Researcher: The target is the tellurite resistance protein TerB from Cytophagales, possibly just one domain of it. Our binder is a nanobody aimed at a site made of helices and a loop.

Target sequence: MDSTTKKALLLLKSLIFHYHGLDEEEREMLEKTADSIQAKDEMEWANNFIAEDYLSAFKRSRQFLSKVFIRMNESDRVKYLMEVWEETHKKGYVTEMETTAILTLSKDWQVEKKFLERVKD

Starting nanobody: QVQLVETGGGLVQPGGSLRLSCAASGFSLIILGTGWARQVPGKGLEWVSYISLRGKTYYQDSVKGRFTISRDNAKSTVYLQMNSLKPEDTAVYYCATRYIDTDDVTLRISWGQGTQVTVSS

Structure prediction before any mutation:
């Protein structure tokens, strides 16, 4: 997995988890993800990307993520959205902000209908 | 749009039981979770119980052990079994559903009209 893809995967998870603040469980999930793909530098990059300006973080992240993910095939785009969806729903509840963010990304990546098909399953 | 129909309210003596039902109907929607809130006279609205997309259940501390939320997906209905009822449980109970409107891929919340539960000796 190249560094740009590592950055995108970690930014995706970090962005979604920031909507309700990083709790201990979410911080552990991010660290585990970064370790498993050997991406500690990319995790630090993602944290700095968001922290540079929290007000613009979602807009800037959408632009970066779209550039990376739109070049992937449709099934991979849906797969990564489903991974984030499932990670947020492990807690047993869905926040409005996290859900809205994921739905927005599904539109940005042009996979909203296929993503919803997977959510129904 | 989702339509929510609540049933099962009424008058019951302390220690009694009631079962509330919340039947959901509508097109072009994915239900993410359904819960119950109550409005006690002279107080604001407070959440009572919630069942998530994956079936995880949550309860306010004051009802835990006495109330049970459950779901019948075939009937699109969520139930609240209320046992060992106390006078302080007297309230108007509302069901609420968080769902995705698949036509515009947006997160929405819908509320029922409410059903009165009165616990009095």

Modeller: All structures and outcomes here are computed, with each edit's effect inferred from a predicted interface rather than measured. Numbering runs sequentially along each chain, not by an antibody scheme. The nanobody's CDR2 faces the target's loop around Gly92 and Tyr93, while CDR3 lies along the helices bearing Leu103 and Leu116.

Researcher: The first trial edits the binder's CDR3 with p.Ile100Leu and p.Val105Leu. What happens?

Modeller: The pair is predicted to destabilize the complex greatly. Ile100 and Val105 both rest against the target's Leu103 and Leu116. Val105 also meets target Glu112 and Lys107, making a backbone hydrogen bond with the latter. With the leucines, no reliable binding arrangement emerges, so we keep the starting design.

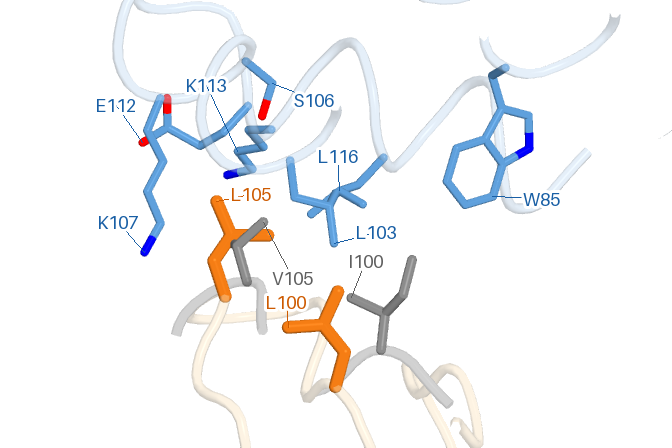
Edits p.Ile100Leu and p.Val105Leu near target Leu103, Lys107 and Leu116, with old side chains gray, new ones orange and target residues blue. Here and below, any dashes link polar atoms that lie close in one sampled model; a bond that most other predictions lack is treated as absent in the text.

Researcher: What about p.Arg108Lys with p.Ile109Glu, further along CDR3?

Modeller: That is a predicted gain, and it becomes the best design so far. Neither position touches the target consistently before or after, so the contacts don't explain it.

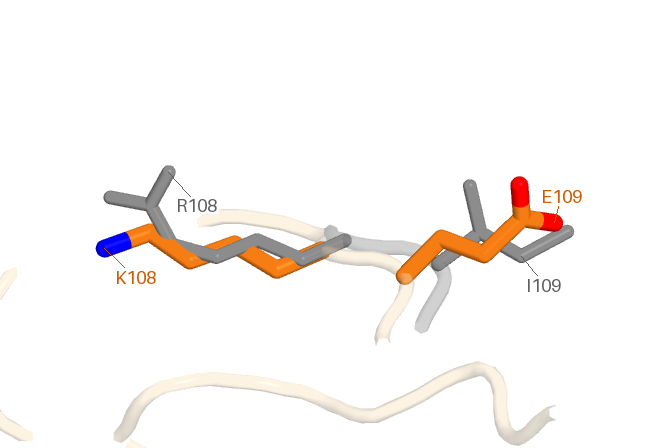
Edits p.Arg108Lys and p.Ile109Glu, with no target residue near enough to draw.

Researcher: With those carried forward, how does p.Val105Leu fare alone?

Modeller: It is expected to hurt badly, and valine stays. The fit against the target's Leu103, Lys107, Glu112 and Leu116 gives way to an uncertain placement of the whole nanobody. Leucine is longer and branches further from the backbone, so I infer that this spot needs a particular shape as well as a hydrophobic side chain.

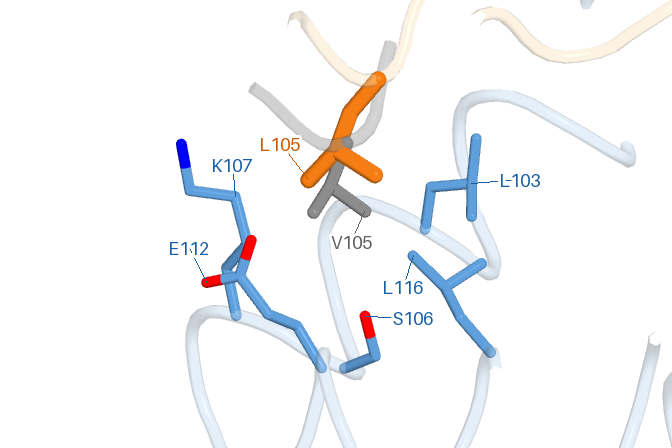
Edit p.Val105Leu among target Leu103, Lys107, Glu112 and Leu116.

Researcher: And p.Val105Ile with its neighbour, p.Thr106Ser?

Modeller: A predicted loss, so neither is kept. Isoleucine, which branches next to the backbone as valine does, preserves the contacts and the backbone hydrogen bond. The binder's Thr106 grazes target Leu103 and Lys107, whereas serine grazes only Leu103. Elsewhere, binder Tyr58 gains a hydrogen bond to the target's Gly92 backbone. Extra bulk at 105 or the missing methyl at 106 could be responsible.

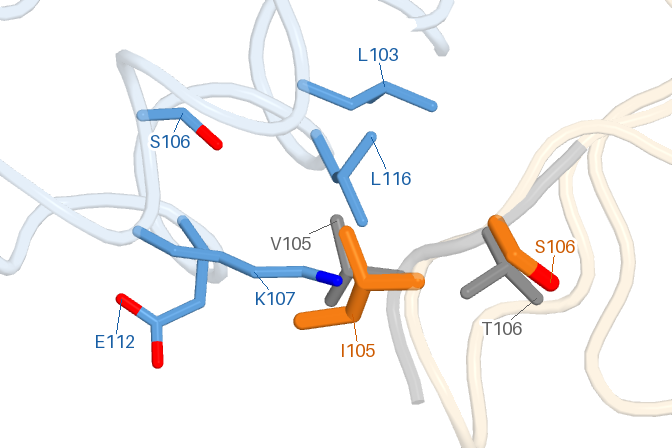
Edits p.Val105Ile and p.Thr106Ser beside target Leu103, Lys107 and Leu116.

Researcher: Moving to CDR2, what does p.Lys56Ile do?

Modeller: It is predicted to stabilize the complex and joins the best design so far. The lysine only brushes the target's Lys91 and Gly92, while isoleucine settles against Gly92. Glycine leaves the backbone exposed for a nonpolar side chain to cover. Removing a positive charge near the target's Lys90 and Lys91 may also contribute.

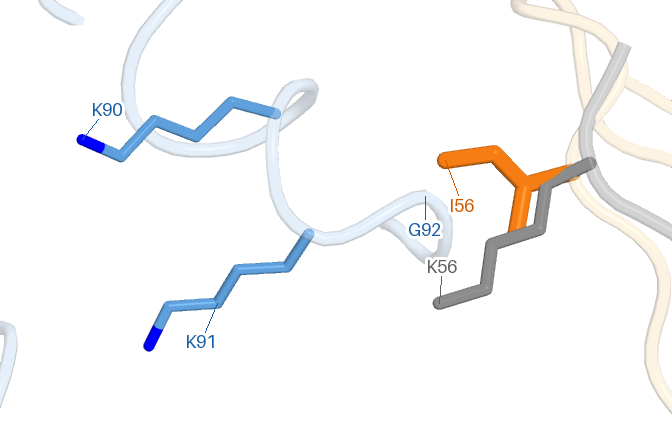
Edit p.Lys56Ile beside target Lys90, Lys91 and Gly92.

Researcher: How about p.Ile100Thr in CDR3?

Modeller: The predicted loss is large, so Ile100 remains. It nestles against the target's Leu103 and Leu116, but the threonine variant has no dependable docking position. Threonine keeps the branching while being smaller and polar, which probably suits those leucines poorly.

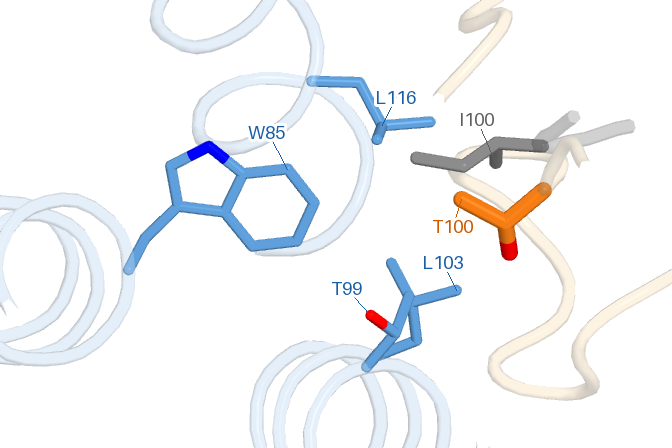
Edit p.Ile100Thr, overlaid on the earlier design's pose, near target Trp85, Leu103 and Leu116.

Researcher: Suppose we combine p.Arg54Leu in CDR2 with p.Val105Ile.

Modeller: Together they are expected to hurt severely and are dropped. The binder's Arg54 forms a salt bridge with target Glu86, which leucine cannot make, and the new complex is too uncertain to read. Ile105 held its contacts in an earlier trial, which casts suspicion on losing the arginine without isolating it.

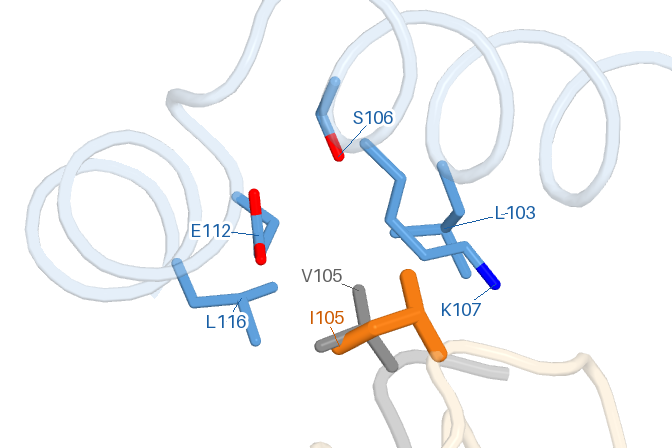
Edit p.Val105Ile, overlaid on the earlier design's pose, near target Leu103, Lys107 and Leu116.

Researcher: What of p.Ser52His and p.Tyr58Phe, both in CDR2?

Modeller: They are predicted to destabilize the complex sharply, and neither stays. The binder's Ser52 lightly touches target Gly92, and its Tyr58 leans on target Tyr93. The variant has no trustworthy placement. Histidine may crowd the loop, while phenylalanine lacks the hydroxyl that could hydrogen-bond to its backbone.

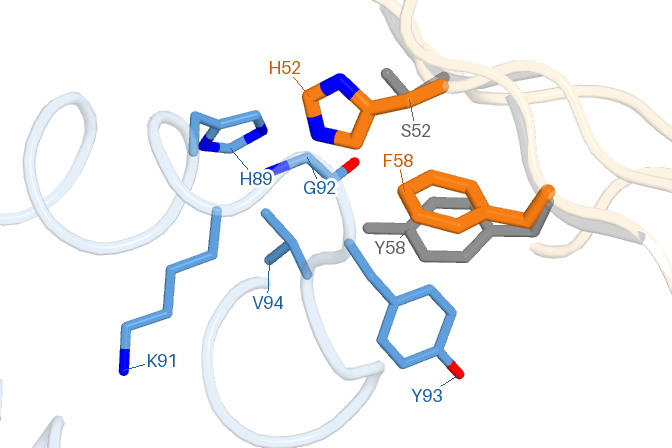
Edits p.Ser52His and p.Tyr58Phe, overlaid on the earlier design's pose, near target Lys91, Gly92 and Tyr93.

Researcher: And p.Ile56Asp in CDR2 with p.Leu107Ile in CDR3?

Modeller: That brings a large predicted loss, leaving the best design so far unchanged. The binder's Ile56 covers target Gly92, and its Leu107 lies against target Glu96 and Thr99. Afterwards, the docking is unresolved. Aspartate offers little nonpolar surface and isoleucine moves the branch point, so either might spoil the fit.

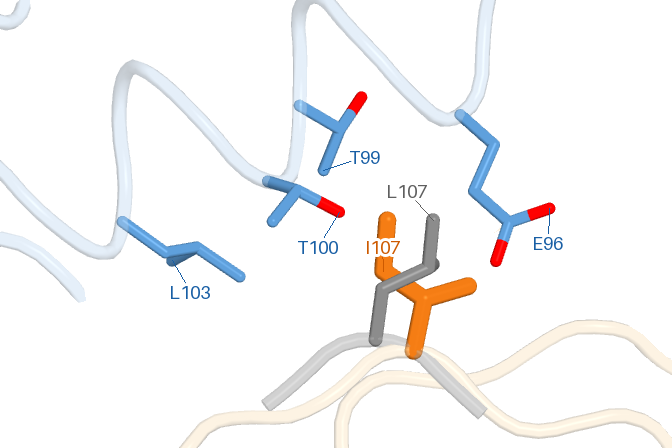
Edit p.Leu107Ile near target Glu96, Thr99 and Leu103.

Researcher: What happens with p.Ile30Met in CDR1 plus p.Val105Leu?

Modeller: The combination is expected to hurt greatly and is set aside. The binder's Ile30 rests on target Leu116 and Lys120, near the patch Val105 occupies, but no clear interface survives the edits. Leu105 had a similar effect alone, so we learn little about methionine.

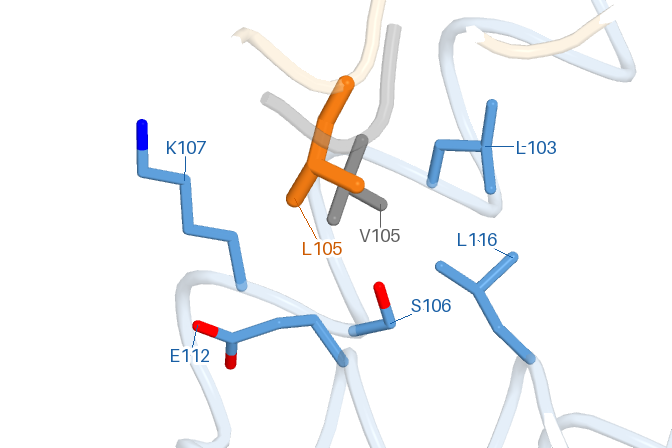
Edit p.Val105Leu near target Leu103, Glu112 and Leu116.

Researcher: How do p.Leu29Phe in CDR1 and p.Ile56Glu fare?

Modeller: They are expected to help, and both enter the best design so far. Binder position 29 makes no lasting contact with either side chain. Glu56 merely skims the target's Lys91 and Gly92, though its charge may suit the nearby lysines. Elsewhere, binder Arg98 gains a salt bridge to target Glu96, and binder Leu107 reaches target Val94. Those shifts may matter, but neither edit can be credited alone.

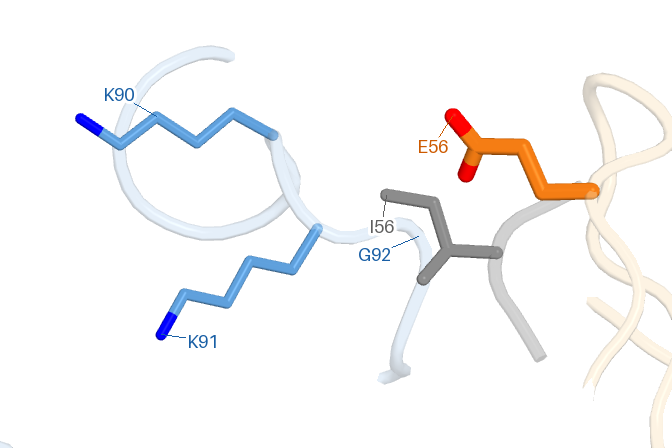
Edit p.Ile56Glu beside target Lys90, Lys91 and Gly92.

Researcher: What about p.Ile100Val with p.Leu107Arg in CDR3?

Modeller: The predicted loss is severe, so both are discarded, and the nanobody's position becomes uncertain. Valine would offer the target's Leu103 and Leu116 less surface than Ile100 does. Arginine might look suited to target Glu96, but it replaces a leucine that also fits against target Val94 and Thr99. Either edit could be the cause.

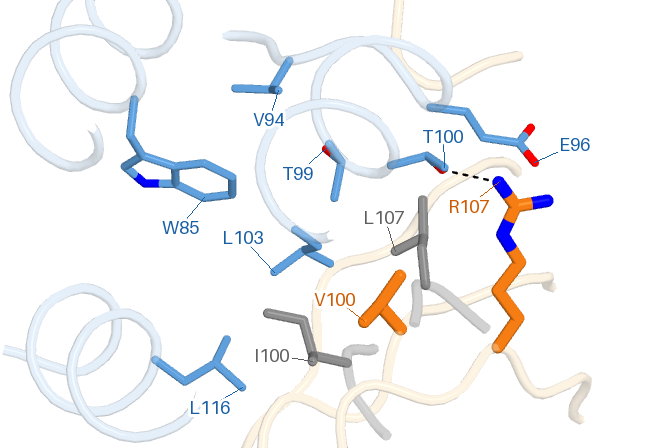
Edits p.Ile100Val and p.Leu107Arg near target Val94, Glu96, Leu103 and Leu116.

Researcher: And p.Tyr58Val together with p.Leu107Ile?

Modeller: These are predicted to destabilize the complex heavily and aren't retained. The binder's Tyr58 now hydrogen-bonds to the target's Lys91 backbone as well as meeting Tyr93, and valine has neither ring nor hydroxyl. Isoleucine could also disturb the fit against target Val94, Glu96 and Thr99. With no credible arrangement to inspect, the effects can't be separated.

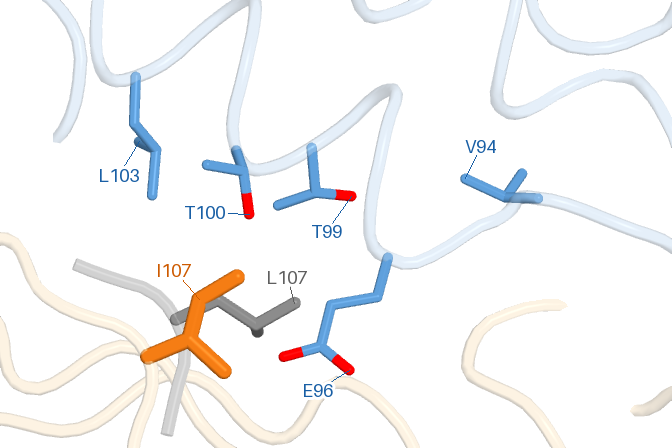
Edit p.Leu107Ile near target Val94, Glu96 and Thr99.

Researcher: What do the CDR3 edits p.Ile100Met and p.Val105Trp give?

Modeller: A large predicted loss, so we keep the existing residues. Their shared contact with target Leu103 and Leu116 gives way to an ill-defined complex. Tryptophan is probably too bulky where even leucine is poorly tolerated, though flexible, unbranched methionine may contribute.

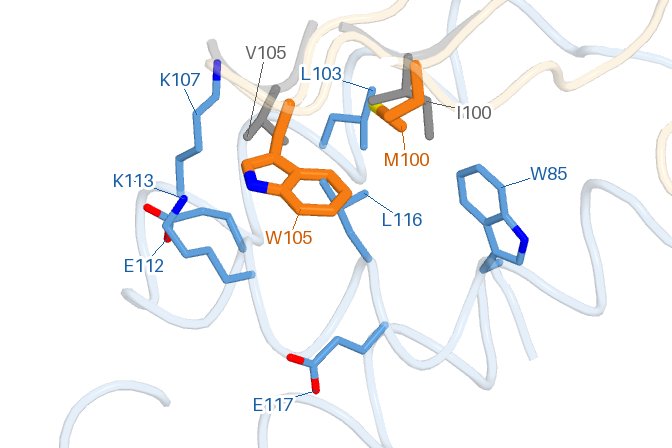
Edits p.Ile100Met and p.Val105Trp, overlaid on the earlier design's pose, near target Leu103, Lys107 and Leu116.

Researcher: How about p.Leu32Phe in CDR1 with p.Tyr58Leu?

Modeller: That pair is expected to hurt badly and goes no further. The binder's Leu32 sits against target Trp85 and Val94, where a ring may not fit. Leucine at 58 cannot reproduce tyrosine's hydrogen bond to the target's Lys91 backbone or its aromatic contact with Tyr93. The variant's placement is unreliable, so both explanations are tentative.

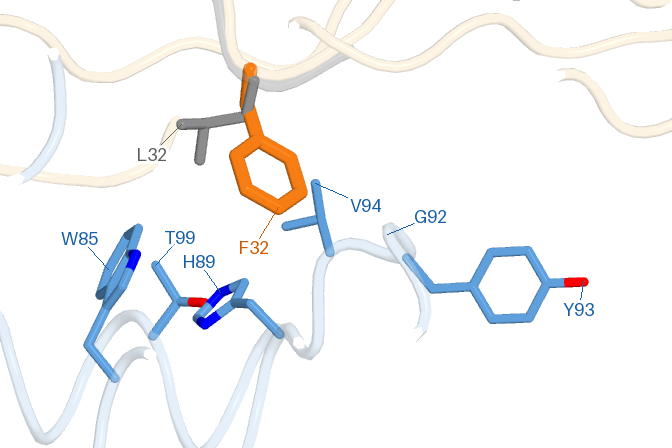
Edit p.Leu32Phe, overlaid on the earlier design's pose, near target Trp85, Tyr93 and Val94.

Researcher: What does p.Arg54Asp do by itself?

Modeller: It is predicted to destabilize the complex greatly, leaving no convincing interface, so arginine stays. In the best design so far, Arg54 only grazes target His89, which doesn't explain so large an effect. It pairs with target Glu86 in earlier designs, however, and neither leucine nor aspartate can do that. A long, positive side chain may be what matters.

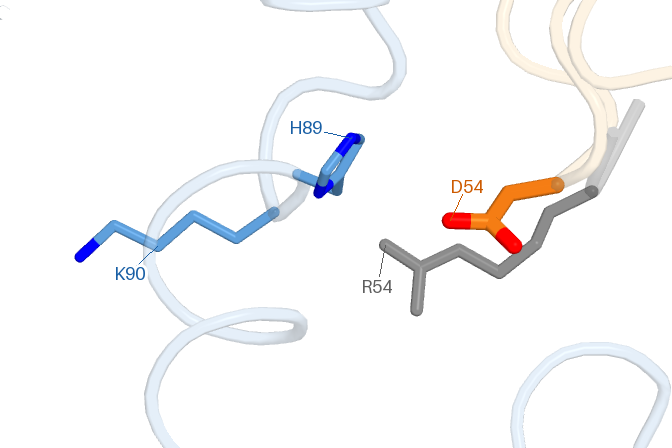
Edit p.Arg54Asp, overlaid on the earlier design's pose, near target His89 and Lys90.

Researcher: And p.Glu56Ile with p.Arg98Ile in CDR3?

Modeller: They yield a predicted gain and are both kept. Ile56 restores the snug contact with target Gly92. Ile98 still lies against target Val94 but gives up the salt bridge to Glu96, so that bridge appears dispensable here. Nonpolar contact may compensate, though the trial doesn't separate the edits.

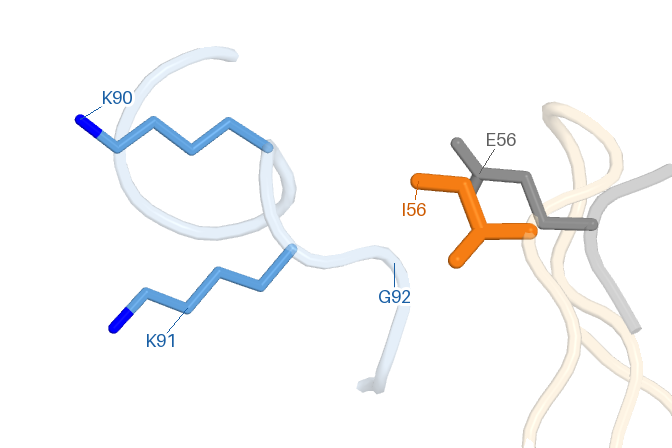
Edit p.Glu56Ile near target Lys90, Lys91 and Gly92.

Researcher: Which design comes out best overall?

Modeller: That last one, which differs from the start by p.Leu29Phe, p.Lys56Ile, p.Arg98Ile, p.Arg108Lys and p.Ile109Glu. Its predicted gain over the start is large, and its interface is modelled with confidence, although real binding is unknown.

Final nanobody: QVQLVETGGGLVQPGGSLRLSCAASGFSFIILGTGWARQVPGKGLEWVSYISLRGITYYQDSVKGRFTISRDNAKSTVYLQMNSLKPEDTAVYYCATIYIDTDDVTLKESWGQGTQVTVSS

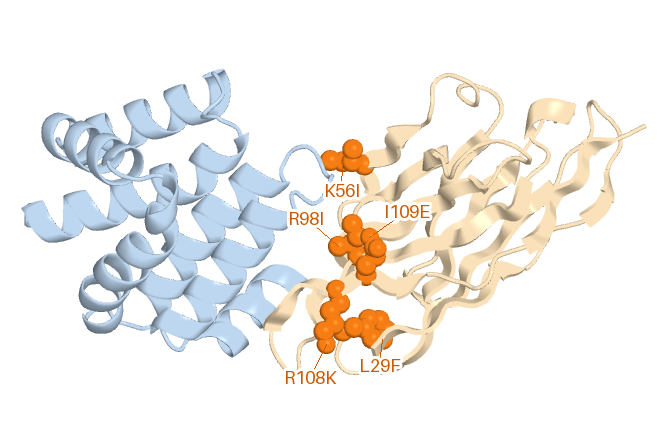
The whole final complex, with the target pale blue, the binder pale orange and side chains that differ from the start as orange spheres.

Researcher: So what does this target want from a binder?

Modeller: The predictions favor closely fitting hydrophobic side chains against the target's Leu103 and Leu116, with isoleucine at binder position 100 and valine at 105. Backbone hydrogen bonds from the binder's Thr102 to target Lys113, and from its Asp104 and Val105 to target Lys107, hold that stretch alongside. Binder Ile30 meets target Leu116 and Lys120, while binder Leu32, Ile98 and Leu107 gather around target Val94.

At the target's loop, they favor binder Tyr50 and Tyr58 against Tyr93, and small Ser52 and nonpolar Ile56 against Gly92, although glutamate at 56 also appears in an improved design. Binder Arg54 reaches target Glu86 again in the final complex. The support for keeping binder positions 30, 32, 52, 58 and 107 comes only from paired edits, and Tyr50 is untested.

They argue against enlarging binder position 105, putting a small polar residue at 100, or making 54 acidic. The binder's Glu109 also ends up near the target's like-charged Glu96, a possible repulsion to watch. Above all, the predictions favor preserving side-chain shape in the hydrophobic centre, where even valine to leucine is expected to hurt badly.